Student: This site on a bacterial stress responsive A/B barrel domain mixes greasy side chains with polar and charged ones. How does a binder cover the first kind without stranding the second? The target is MKPFLALLGLAMLTALPNLSAADSIGRFRHVVLFKFKDGTTPDQIAKVESEFRKLPSQIDAIIDFEWGTSQTVEVELAQGYTHCFLVTFQDKSGLQTYLPHPAHTAFVDLVKPLLDQVHVLDYVSSR
The starting 64-residue minibinder is DLDDRYPKGYDGRDRNGNPVRIYQDDDDYLVFDRNRRLLYRADSFEELYDFFQDNGFRFLYFGI

Here is the predicted structure of the unmutated complex.
Amino acid sequence: MKPFLALLGLAMLTALPNLSAADSIGRFRHVVLFKFKDGTTPDQIAKVESEFRKLPSQIDAIIDFEWGTSQTVEVELAQGYTHCFLVTFQDKSGLQTYLPHPAHTAFVDLVKPLLDQVHVLDYVSSR
Amino acid sequence: DLDDRYPKGYDGRDRNGNPVRIYQDDDDYLVFDRNRRLLYRADSFEELYDFFQDNGFRFLYFGI
Repeated sequence: MKPFLALLGLAMLTALPNLSAADSIGRFRHVVLFKFKDGTTPDQIAKVESEFRKLPSQIDAIIDFEWGTSQTVEVELAQGYTHCFLVTFQDKSGLQTYLPHPAHTAFVDLVKPLLDQVHVLDYVSSR
Repeated sequence: DLDDRYPKGYDGRDRNGNPVRIYQDDDDYLVFDRNRRLLYRADSFEELYDFFQDNGFRFLYFGI
């Protein structure tokens, strides 16, 4: 009796996708850098951060999500960008689902008035 | 006006940097130039995206 449940539990644990080095092969990476307007408040920035972090739970096409704030020592090389978001999809079709998704367009409406500049780099993982 | 006719609109640029406007009409996407002339009609977002990529068009903030 108990061995059946244990085997099923173990199989379920080993079947869960994770974002390892193997997951990087051929994935579609969507890198987004934000430079906020002068005078954007910490509370406004925190709202952008929290709403972007919700998108993975709202948009099934997102298979991984990572972000951070600039730690660049040579500040000129950061060019005023403070935030980097890495959104990962299985392939280009995932990005094409993400862009028109209502959760994404609502996020765009929130962040657009706060941005001085935005930089987007899309690439297919070589590894 | 086109903004009054369609519930959702997005901004873009053509290959020369001129403004275009994208409107969603059910599952279709309509691309208009600055003179309100229809440039392209896509049956899906995938078709719209591929048209933009193939023709040097760009989404502005919509591409975040």

Tutor: We can compare substitutions one at a time against the incumbent, the best design so far. All structures and effects here are computed, and none is confirmed by experiment.

Student: What does F62L, in a binder loop, do?

Tutor: It is predicted to improve binding, and the variant becomes the incumbent. Phenylalanine rests against target L99, P100 and T105, whereas leucine only grazes L99, H104, T105 and V108. Perhaps the smaller, flexible side chain lets the loop settle more comfortably.

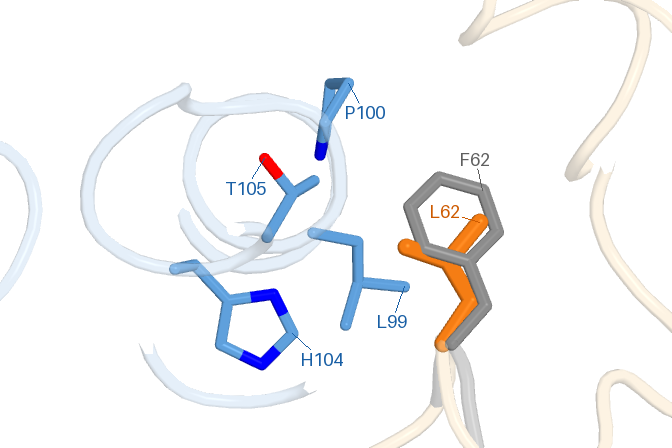
F62L beside target L99, P100, H104 and T105, with the old side chain gray, the new one orange and the target blue. Dashes in these pictures mark polar contacts in a single prediction; the description keeps to bonds found in a majority of the models.

Student: And Y10E, on the binder's first strand?

Tutor: Predicted binding is about unchanged, so the incumbent stays. Tyrosine only brushes target T105. Glutamate sits near the like charge of target D109, and binder D11 loses its salt bridge to target K112, apparently at little cost.

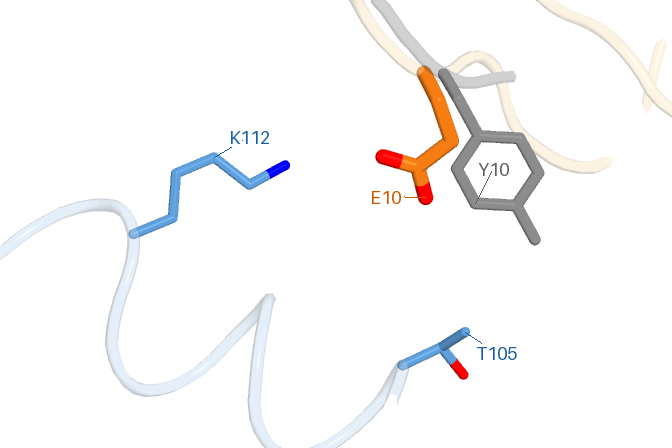
Y10E with target T105 and K112.

Student: What about Y49L, in the binder's helix?

Tutor: That is predicted to impair binding. Tyrosine lies across target K92, L95, Q96 and L99, while leucine keeps only Q96. Binder D50 also loses its salt bridge to K92 and hydrogen bond to Q96, and the D11 bridge goes. The broad ring seems to seat one helix against the other.

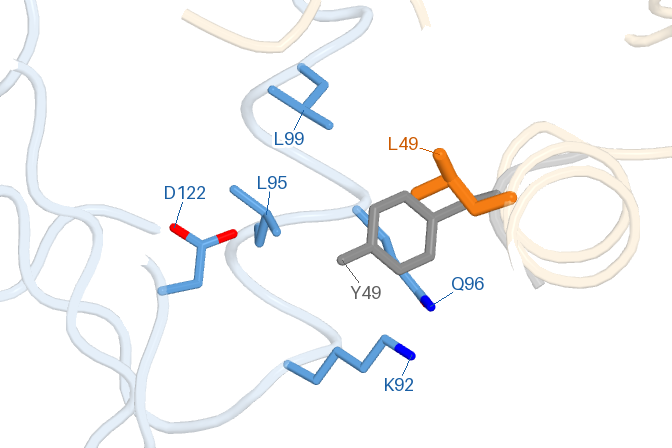
Y49L with target K92, L95, Q96, L99 and D122.

Student: How does Y29W, on the third strand, fare?

Tutor: It is predicted to improve binding and joins F62L in the incumbent. Tyrosine scarcely reaches target P100, but tryptophan packs against it. Proline rings stack well on aromatic faces, and the larger indole probably closes the gap.

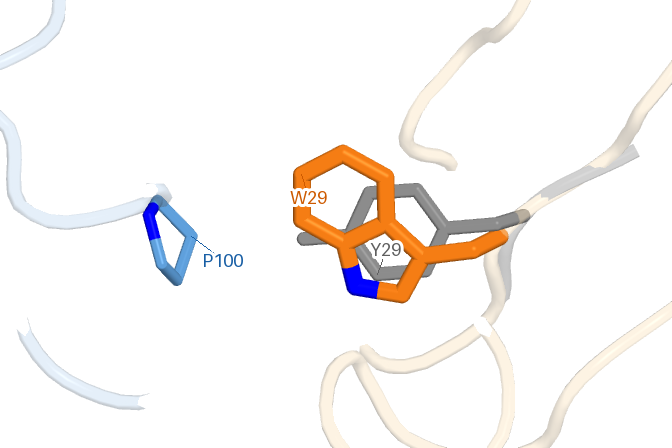
Y29W with target P100.

Student: What happens with Y10F?

Tutor: The prediction hardly moves, and tyrosine stays. Both rings lie against target T105, which suggests the hydroxyl contributes little.

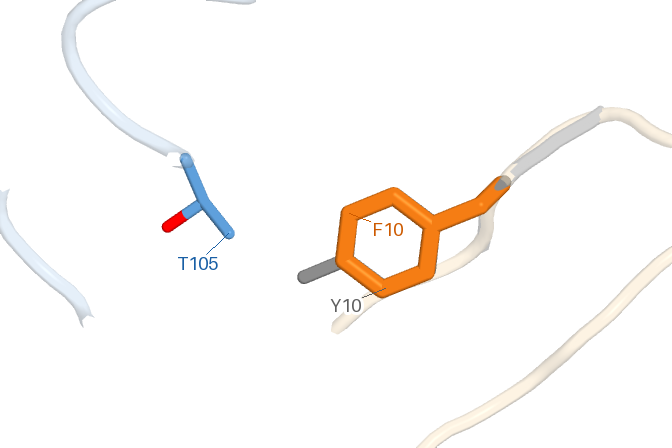
Y10F with target T105.

Student: And R58Q, in a binder loop?

Tutor: This variant is predicted to improve binding and becomes the incumbent. Neither arginine nor glutamine holds a lasting contact with the target, so contacts don't explain the gain. An effect on charge or loop shape is possible.

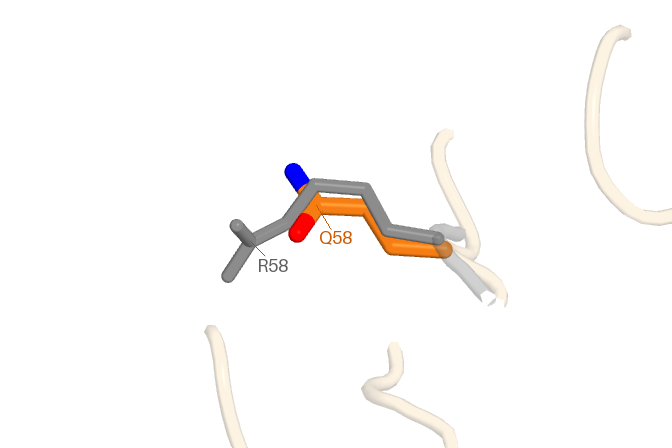
R58Q, with no target residue close enough to draw.

Student: What does Y10R do?

Tutor: It leaves predicted binding much the same and is not kept. Arginine trades the ring's contact with target T105 for a salt bridge to target D109. An exposed ion pair competes with water, which may explain the even exchange.

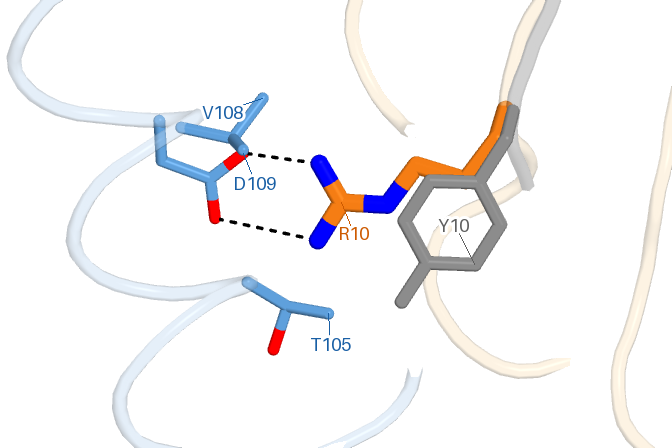
Y10R with target T105, V108 and D109.

Student: Back in the loop, what about L62T?

Tutor: It is predicted to impair binding sharply. Threonine still grazes target L99 and H104 but misses T105 and V108. Elsewhere, binder Y61 leaves target L115, binder Q53 loses its hydrogen bond to target K92, and the D11 bridge breaks. A short, polar side chain here may unsettle the wider interface.

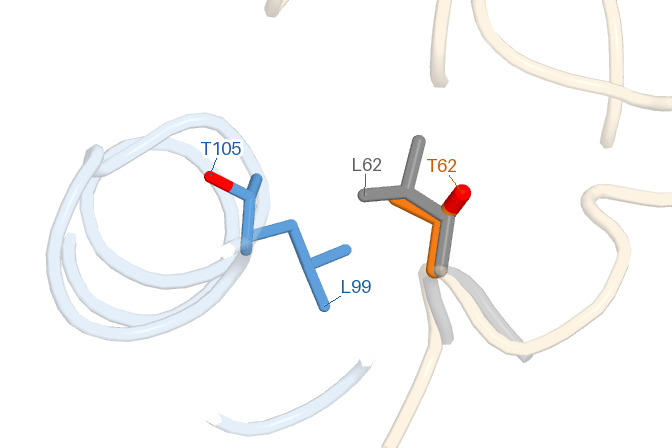
L62T with target L99 and T105.

Student: And L62Q?

Tutor: Glutamine is also predicted to impair binding greatly. It replaces leucine's light touches with hydrogen bonds to target H104, T105 and the backbone of L99, while binder Y10 leaves T105 and the D11 bridge is lost. The new bonds probably fail to repay the cost of stripping water from an amide.

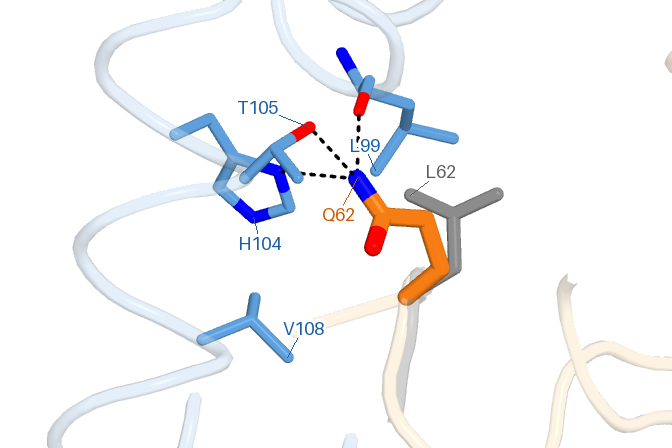
L62Q with target L99, H104, T105 and V108.

Student: What of I64H, at the binder's C-terminus?

Tutor: It is predicted to impair binding severely. Isoleucine packs against target F34 and V118, with backbone hydrogen bonds to target H30 and Y98. Histidine swaps F34 for V108 and H30 for H104, and binder Y61 loses target L115 and V118. A polar ring seems a poor fit for this greasy recess.

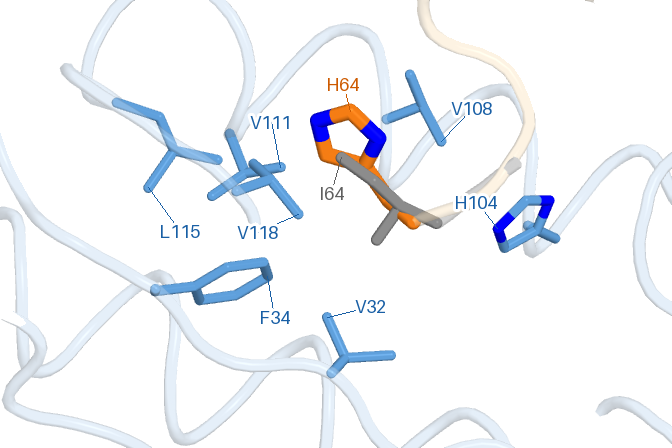
I64H with target V32, F34, H104, V108, V111, L115 and V118.

Student: How about Y61M, in the same loop?

Tutor: No real change in binding is predicted, so tyrosine remains. Methionine keeps target K112 and V118 but gives up L115, while binder I64 picks up target V108. A flexible hydrophobic chain can apparently stand in for the ring.

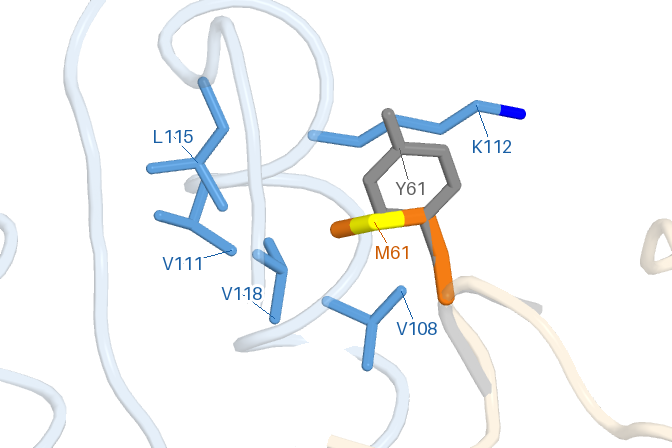
Y61M with target V108, V111, K112, L115 and V118.

Student: And I64Q?

Tutor: This substitution is predicted to impair binding by a wide margin. Glutamine retains isoleucine's contacts and adds a backbone hydrogen bond to target H104, though binder Y61 loses target V118. The likely trouble is an amide buried against target F34 and V118: touching the same residues does not mean suiting them.

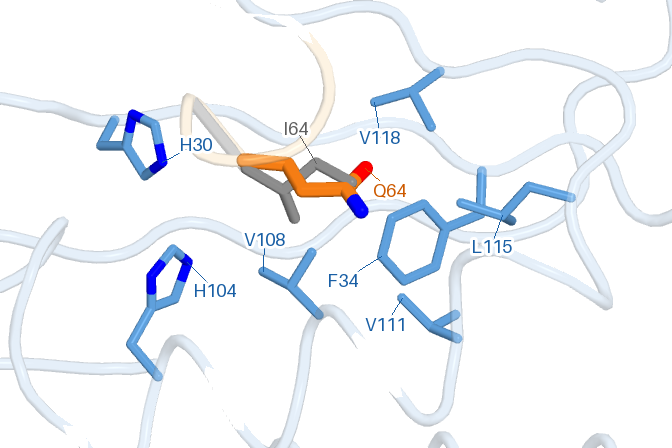
I64Q with target H30, F34, H104, V108, V111, L115 and V118.

Student: What does K8W do on the first strand?

Tutor: It is predicted to impair binding. Lysine forms a salt bridge with target D109, and tryptophan finds no stable partner. The added bulk seems to offer nothing in return for the lost charge pair.

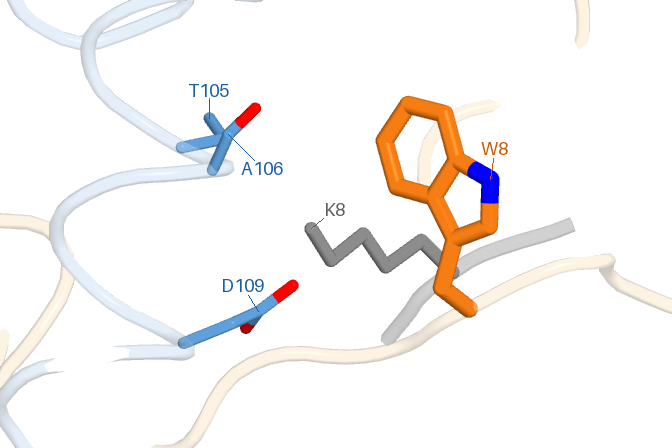
K8W with target T105, A106 and D109.

Student: What about L62E?

Tutor: Glutamate is predicted to impair binding heavily. It skims target L99, H104 and T105 but loses leucine's touch on V108, and binder Y10 comes off T105. A partly buried charge with no countercharge is a plausible cause.

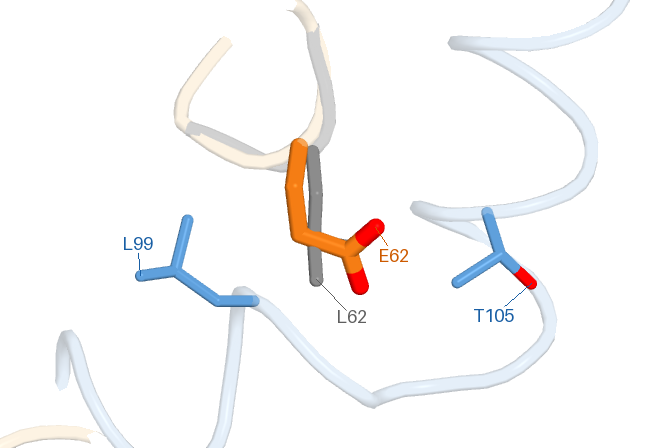
L62E with target L99 and T105.

Student: And Y49I, in the helix?

Tutor: That is predicted to impair binding strongly. Of tyrosine's contacts, only a faint one with target Q96 survives. Binder D50 again loses target K92 and Q96, and binder Y61 loses target L115. Like leucine, isoleucine appears unable to span the ring's patch.

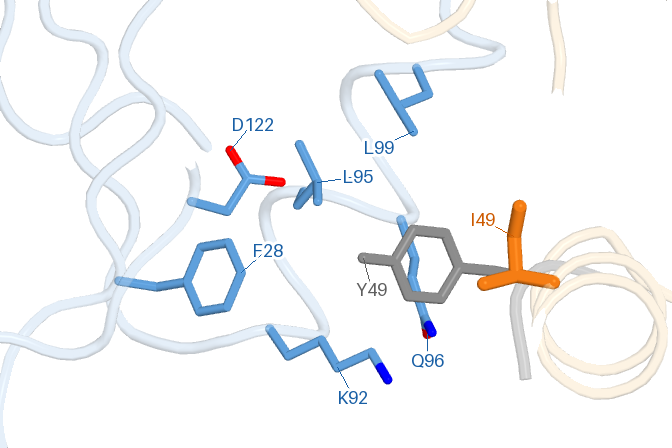
Y49I with target F28, K92, L95, Q96, L99 and D122.

Student: How does I64Y fare?

Tutor: It is predicted to impair binding substantially. The backbone bonds and target V118 contact persist, but tyrosine leaves target F34 for V111 and L115, while binder Y61 loses L115 and V118. The ring may crowd out Y61. Every replacement here is more polar than isoleucine and separates Y61 from V118.

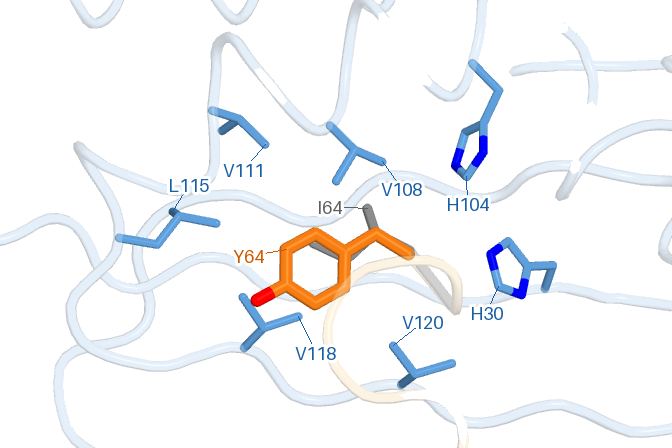
I64Y with target H30, H104, V108, V111, L115, V118 and V120.

Student: And L62V?

Tutor: Valine, too, is predicted to impair binding sharply. Like threonine, it grazes target L99 and H104 without reaching T105 or V108, and binder Y61 loses target L115. Being nonpolar is evidently not enough, so leucine's length and branching probably matter as well.

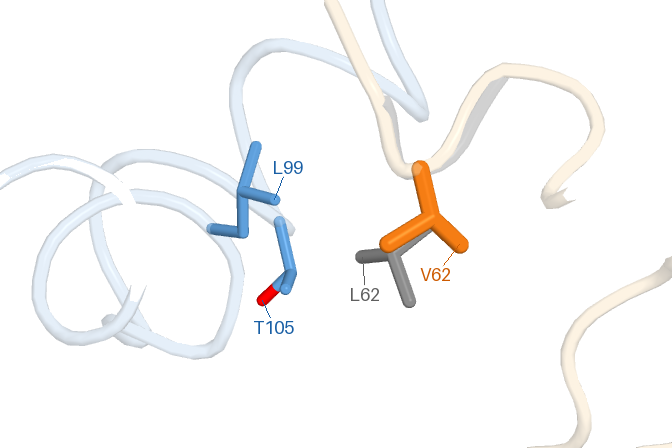
L62V with target L99 and T105.

Student: What happens with Q58I?

Tutor: Isoleucine is predicted to impair binding, so glutamine stays. Neither engages the target consistently, and again the contacts offer no explanation.

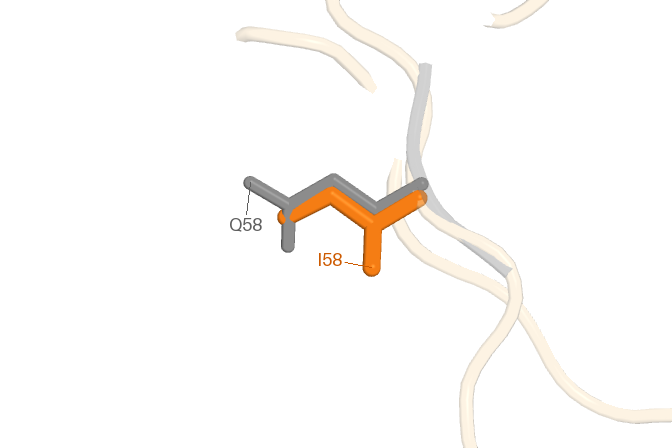
Q58I, with no target residue near enough to draw.

Student: Which design comes out best?

Tutor: The one carrying F62L, Y29W and R58Q. It is predicted to bind far better than the start, with a confidently modelled interface. Its sequence is DLDDRYPKGYDGRDRNGNPVRIYQDDDDWLVFDRNRRLLYRADSFEELYDFFQDNGFQFLYLGI

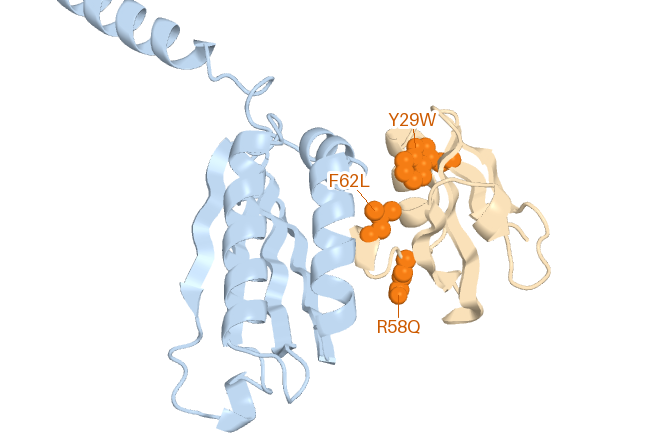
The final complex, with the target pale blue, the binder pale orange and the side chains that differ from the start as orange spheres.

Student: So what does this target want from a binder?

Tutor: The predictions favor a broad aromatic at binder position 49, lying across target K92, L95, Q96 and L99, with binder F45, D50 and Q53 supplying packing and polar bonds alongside. They favor tryptophan at 29 against target P100 and lysine at 8 opposite target D109. In the terminal loop, they prefer leucine at 62 and isoleucine at 64, which packs against target F34 and V118 while its backbone bonds to H30 and Y98.

Binder position 61 accepts tyrosine or methionine, position 10 tolerates varied chemistry, and 58 does best with glutamine for reasons that remain unclear. The predictions argue against aliphatic replacements at 49, short, polar or charged side chains at 62, and polar or bulky ones at 64, even where they add hydrogen bonds.